Designing a nanobody against a Tdi1-type immunity protein, one candidate at a time

The target was a T6SS immunity protein Tdi1 C-terminal domain-containing protein from Actinomycetes; immunity proteins of this kind protect bacteria from type VI secretion toxins. The binder was a nanobody. Both are numbered sequentially along the chains shown here.

Target sequence: MQLIRQFAPETAAAALEEWLWLPGLDDLAPLAFSAFGDAFLYTAEGVWFLDTIEGTLTREWNNPAELQDALNTIEGEDRFLLGGLVHAASEAGIEPSESEVLSFKVPPILGGQFEADNVAACDFEVALSIAGQLHRQLKDVPPGTTISGFSLDQAE

Starting nanobody sequence: QVQLVESGGGLVQAGGSLRLSCAASGFTFSILILWWYRQAPGKEREWVAAIPAGSPVAWYADSVKGRFTISRDNAKNTVYLQMNSLKPEDTAVYYCNVLMVFKNTQFETYWGQGTQVTVSA

Every structure and every effect on binding in this talk was computed by a structure prediction model, not measured at the bench.

The site on the target combined three surfaces. One was a strand region with Leu31, Ala32, Tyr42 and Thr43, mostly greasy but with a tyrosine hydroxyl on offer. The second was a helical stretch running from Pro64 and Ala65 through Gln68 to Leu71 and Asn72, where nonpolar and amide side chains alternated. The third was the loop around Ile4 and Gln6. In the starting model, the nanobody's CDR2 covered the strands with Pro52, Ser55, Val57 and Trp59. Trp35 in CDR1 and Trp47 in the framework sat near Pro64 and Ala65. CDR3 reached the helix and the loop through Leu99, Val101 and Phe107. This starting design was the first reference.

1. The first candidate carried the mutation Val57→Gly, in CDR2. It was a poorer predicted binder, so the starting design remained the reference. In the reference, Val57 packed against the target's Tyr42 and Ala44, and its backbone made a hydrogen bond to Tyr42. With glycine there, the model no longer placed the residue with confidence. A likely reason is that glycine has no side chain to fill the space between Tyr42 and Ala44.

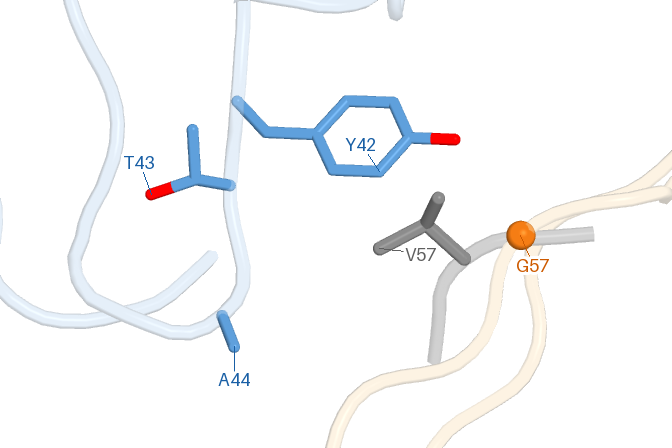
Close-up of Val57→Gly, with the old side chain in gray, the new residue in orange and the target's Tyr42, Thr43 and Ala44 in blue. The close-ups each come from a single predicted structure, whose polar contacts are dashed; some don't hold up in repeat predictions, and the text doesn't count them.

2. The second candidate carried Val101→Ala, in the middle of CDR3. It ranked lower than the reference, which stayed in place. Val101 had packed against Ile4 in the target's N-terminal loop, one nonpolar side chain against another. Alanine is nonpolar too, but smaller, and its position was not confidently modelled. The loss of greasy surface facing Ile4 probably contributed to the result.

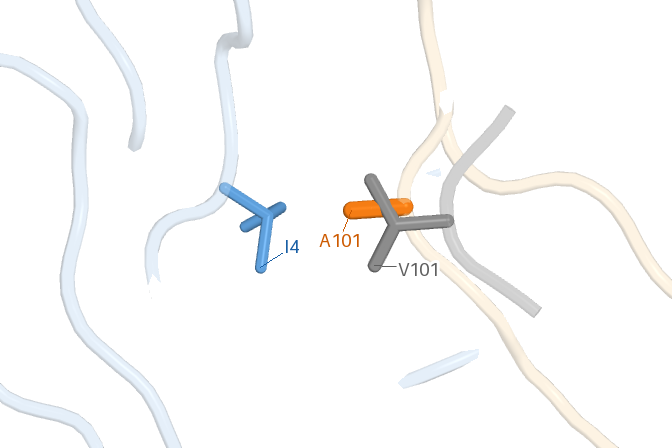
Close-up of Val101→Ala, with the target's Ile4.

3. Next came Pro52→Tyr, in CDR2. Computed binding went down, and the reference was kept. Pro52 had rested on Leu31 and Tyr42 of the target's strands. Tyrosine could in principle stack on Tyr42, yet the model gave no reliable placement for it. Perhaps the much larger ring did not fit where the compact proline had been.

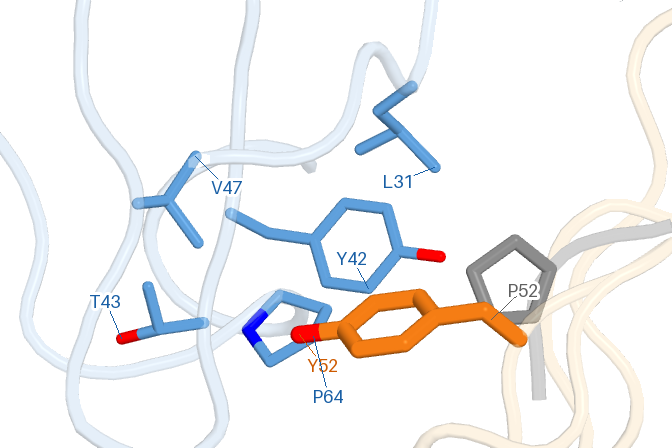
Close-up of Pro52→Tyr, with the target's Leu31, Tyr42, Thr43, Val47 and Pro64.

4. This candidate carried Leu99→Asn, in CDR3. Predicted binding was far stronger, and the candidate became the new reference. Leu99 had packed on the target's Gln68, whereas Asn99 made only slight contact with Gln6. The rest of the nanobody also settled differently. Ile33 now packed on Pro64, Tyr37 made a hydrogen bond to Gln68, and Trp59 gained packing on Asn63. In exchange, Leu32 and Pro52 let go of Leu31, and Ser55 lost its hydrogen bond to Tyr42. A polar side chain may simply suit this amide-rich spot better than leucine did, but Asn99's own contacts were too few to explain so large a gain.

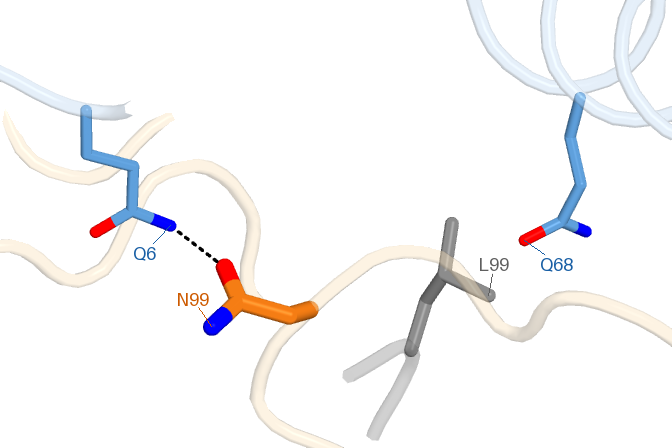
Close-up of Leu99→Asn, with the target's Gln6 and Gln68.

5. Three mutations arrived together here: Ser30→Trp and Leu32→Ile in CDR1, and Asn99→Leu in CDR3, which restored the starting residue. The candidate ranked far lower, so the reference with Asn99 stood. In that reference, Ser30 and Asn99 each touched Gln6 only lightly, while Leu32 packed on it. None of the three replacements was placed with confidence. Since they were tested as a set, the drop cannot be assigned to any one of them.

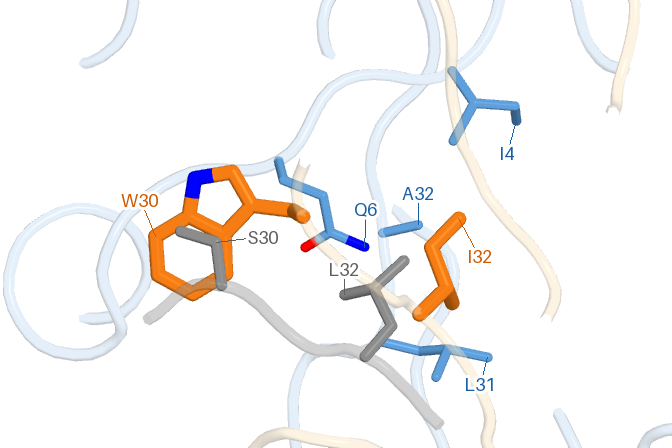
Close-up of Ser30→Trp and Leu32→Ile, with the target's Ile4, Gln6, Leu31 and Ala32.

6. Candidate six returned to CDR3 with Val101→Pro. It was a much poorer predicted binder, and the reference was unchanged. By now the backbone of Val101 was making hydrogen bonds to both Gln68 and Asn72 on the target's helix. Proline kept the one to Gln68 and lost the one to Asn72. Proline has no backbone NH to offer in a hydrogen bond, which probably made it a bad match for a position that works through its backbone.

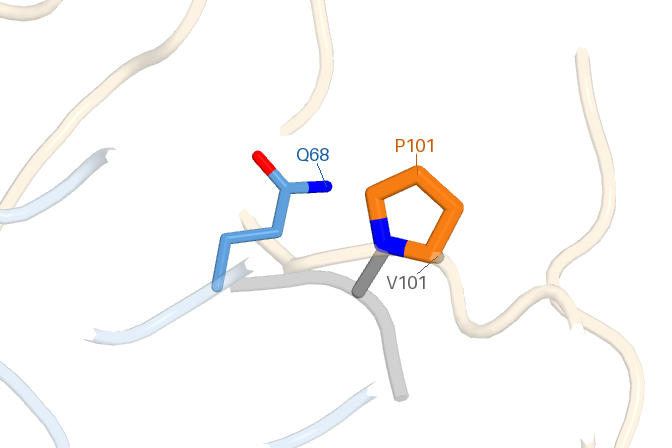
Close-up of Val101→Pro, with the old binder laid onto the new pose and the target's Gln68 drawn.

7. The mutation in this candidate was Pro52→Asn, in CDR2. Predicted affinity fell a long way, and the reference held. Pro52 had been packing on the target's Tyr42, and the asparagine found no dependable position there. Its polar amide is presumably a weaker partner for the face of an aromatic ring than nonpolar proline.

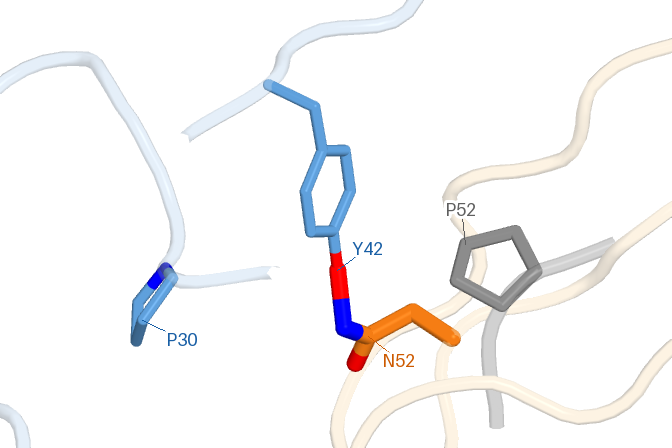
Close-up of Pro52→Asn, with the target's Pro30 and Tyr42.

8. Ala50→Gly, at the start of CDR2, defined the next candidate. Computed binding went down sharply, leaving the reference as it was. Ala50 had only grazed the target's Pro64, and Gly50 was not confidently placed. So small a contact does not account for so large a drop. Glycine's extra backbone freedom might have loosened CDR2, but the contacts do not show that.

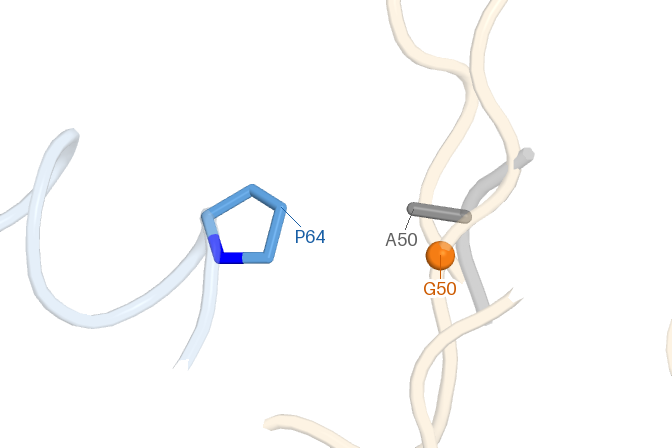
Close-up of Ala50→Gly, with the target's Pro64.

9. This candidate carried Val57→Ala, a smaller trim at a CDR2 position already seen. It ranked far lower, and the reference carried on. Val57 had packed on both Tyr42 and Ala44; Ala57 kept Ala44 but lost Tyr42. Elsewhere, the hydrogen bond from Tyr37 to the target's Gln68 disappeared. Alanine was probably too short to cover both strand residues, in line with the earlier glycine result.

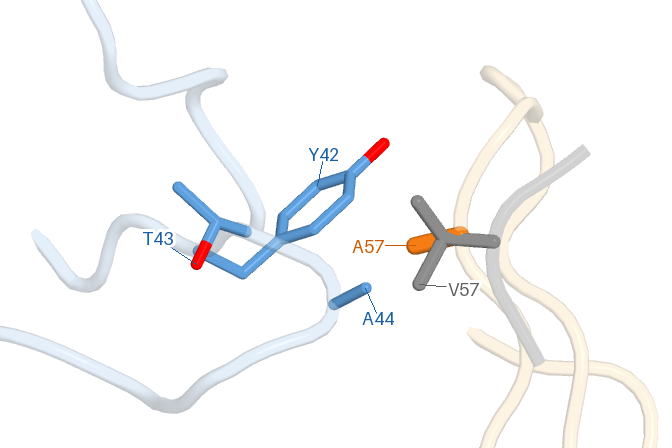
Close-up of Val57→Ala, with the target's Tyr42, Thr43 and Ala44.

10. The next mutation was Trp35→Tyr, in CDR1. The candidate was a far poorer predicted binder, and Trp35 stayed in the reference. Locally, tyrosine looked like a fair substitute: it still packed on Pro64, Ala65 and Gln68, and it added a hydrogen bond to the backbone of Pro64. The pose shifted, however. Trp59 gained a hydrogen bond to the backbone of Thr43 and Asn97 gained one to Gln68, but Val101 lost both of its backbone hydrogen bonds and Phe102 came off Leu71. The cost seems to have fallen on CDR3 rather than at position 35 itself, perhaps because the smaller ring let the nanobody settle differently.

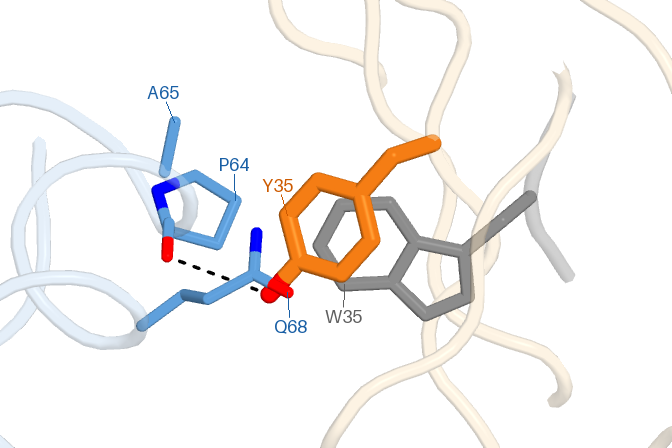
Close-up of Trp35→Tyr, with the target's Pro64, Ala65 and Gln68.

11. Here the mutation was Phe107→Trp, near the end of CDR3. The candidate ranked lower, and the reference was retained. Phe107 had packed on Gln2 and Ile4. Trp107 reached a different patch, packing on Met1, Leu3, Val86 and His87 and making a hydrogen bond to the backbone of Met1. Ser55 also regained a hydrogen bond to Tyr42. Against those gains, Val101 lost its backbone hydrogen bonds to Gln68 and Asn72. The larger aromatic may have drawn CDR3 away from the helix, so that new contacts came at the expense of established ones.

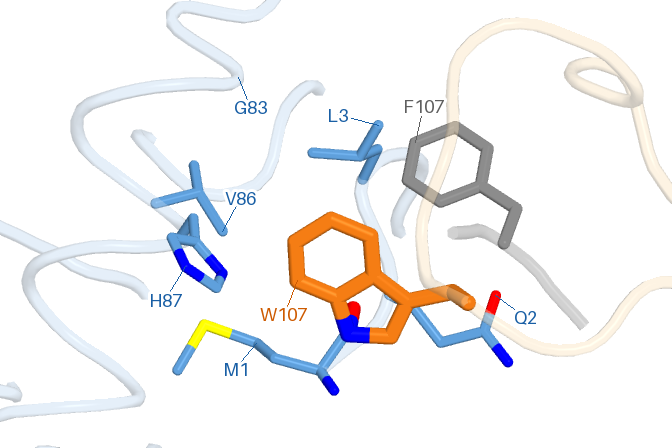
Close-up of Phe107→Trp, with the old binder laid onto the new pose and the target's Met1, Gln2, Leu3, Gly83, Val86 and His87 drawn.

12. Another set of three followed: Leu32→Asn in CDR1, Val57→Asn in CDR2 and Val101→Leu in CDR3. Predicted binding was far weaker, and none of the three was carried forward. Asn32 lost the packing on Gln6. Asn57 kept only a faint touch on Ala44 and none on Tyr42. Leu101, by contrast, held both backbone hydrogen bonds, to Gln68 and Asn72. The visible losses were therefore at 32 and 57, where polar side chains had replaced nonpolar ones, though the set does not separate their effects.

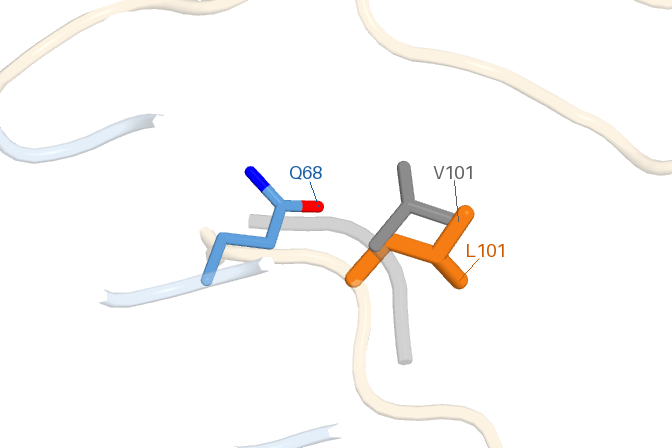
Close-up of Val101→Leu, with the target's Gln68.

13. This candidate carried Trp59→Tyr, in CDR2. Predicted affinity dropped heavily, and the reference kept its tryptophan. Trp59 had packed on Tyr42, Asn63 and Pro64. Tyr59 retained Asn63 and Pro64, picked up Ala44 and formed a hydrogen bond to the backbone of Thr43, but lost Tyr42. Tryptophan's broader aromatic surface probably bridged strand and helix better, and the added hydrogen bond did not make up for it.

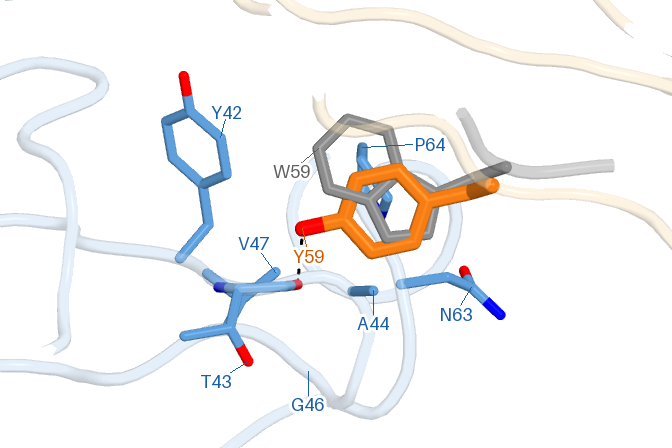
Close-up of Trp59→Tyr, with the target's Tyr42, Thr43, Ala44, Gly46, Val47, Asn63 and Pro64.

14. Three CDR3 mutations came together: Met100→Trp, Phe102→Trp and Phe107→Lys. This was a better predicted binder than the reference, and it took over that role. Met100 had packed on Leu67 and Gln68; Trp100 kept both and added Ile4, Leu31, Ala32 and Pro64, plus a backbone hydrogen bond to Asn72. Trp102 exchanged Ile4 and Leu71 for Gln68 and Asn72, also with a backbone hydrogen bond to Asn72. Lys107 gave up the phenylalanine's packing and had no lasting contact with the target. The broad nonpolar surface of Trp100 is a plausible source of the gain, but the three were never tested apart.

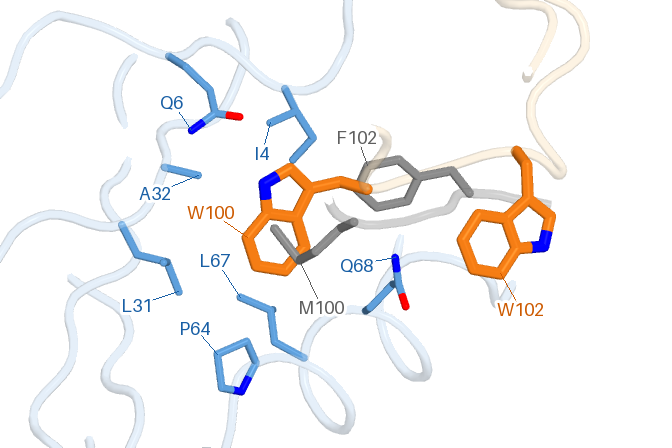
Close-up of Met100→Trp and Phe102→Trp, with the target's Ile4, Gln6, Leu31, Ala32, Pro64, Leu67 and Gln68.

15. The mutation here was Leu32→Met, in CDR1. The candidate ranked higher than the reference and replaced it. Leu32 had by then only skimmed Gln6, whereas Met32 packed on it. Trp35 recovered its packing on Ala65, and Val101 regained backbone hydrogen bonds to Gln68 and Asn72. Ser55, Asn99 and Trp100 each lost a hydrogen bond in return. Methionine's long, flexible, nonpolar side chain may have reached Gln6 more easily than leucine's branched one.

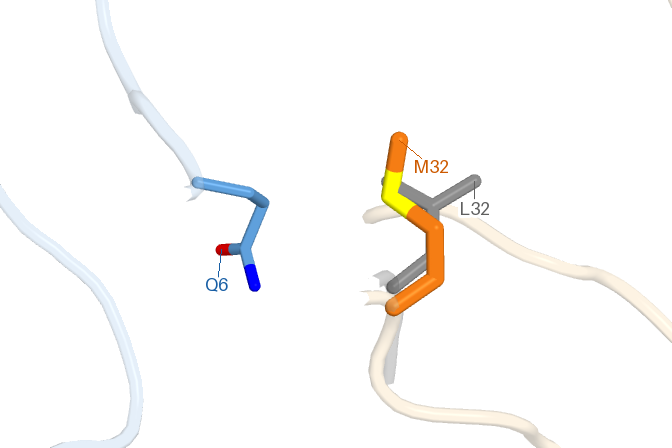
Close-up of Leu32→Met, with the target's Gln6.

That last candidate was the best design overall, with a far higher predicted rank than the starting nanobody and a confidently modelled interface. It differed from the start by Leu32→Met, Leu99→Asn, Met100→Trp, Phe102→Trp and Phe107→Lys.

Final nanobody sequence: QVQLVESGGGLVQAGGSLRLSCAASGFTFSIMILWWYRQAPGKEREWVAAIPAGSPVAWYADSVKGRFTISRDNAKNTVYLQMNSLKPEDTAVYYCNVNWVWKNTQKETYWGQGTQVTVSA

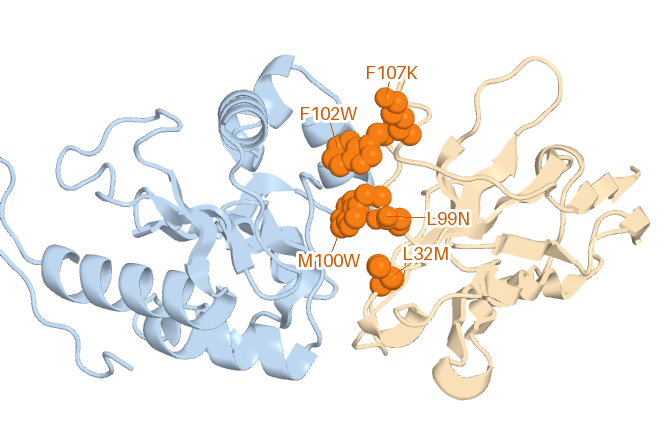
The whole final complex, with the target in pale blue, the binder in pale orange and the side chains that differ from the start as orange spheres.

What, then, did this target want from a binder? On the strand side, the predictions favored a compact, nonpolar CDR2. Val57 covered Tyr42 and Ala44, and glycine and alanine both fell short there; asparagine also failed, though only as part of a set. Pro52 did better against Tyr42 than either tyrosine or asparagine. Ala50 was best left alone, for reasons the contacts do not reveal.

Where strand and helix meet, the predictions favored full-sized tryptophans at 35 and 59. Tyrosine made an extra hydrogen bond at each position and still ranked far lower, so a new polar contact should not be bought with lost aromatic surface or a shifted pose.

Along the helix, CDR3 worked through its backbone as well as its side chains. Val101 was expected to do best when its backbone could bond to Gln68 and Asn72; proline kept only one of those bonds, and alanine also ranked lower. Asparagine at 99 brought a large predicted gain over leucine. Tryptophans at 100 and 102 looked favorable, with the caution that they arrived together with Lys107. Position 107 itself seemed not to need a target contact, and tryptophan there was unfavorable.

At the Gln6 loop, a flexible nonpolar side chain at 32 was favored, with methionine ahead of leucine. The broader lesson is to check the whole interface after each mutation, because several of these results went with contacts that changed far from the mutated residue.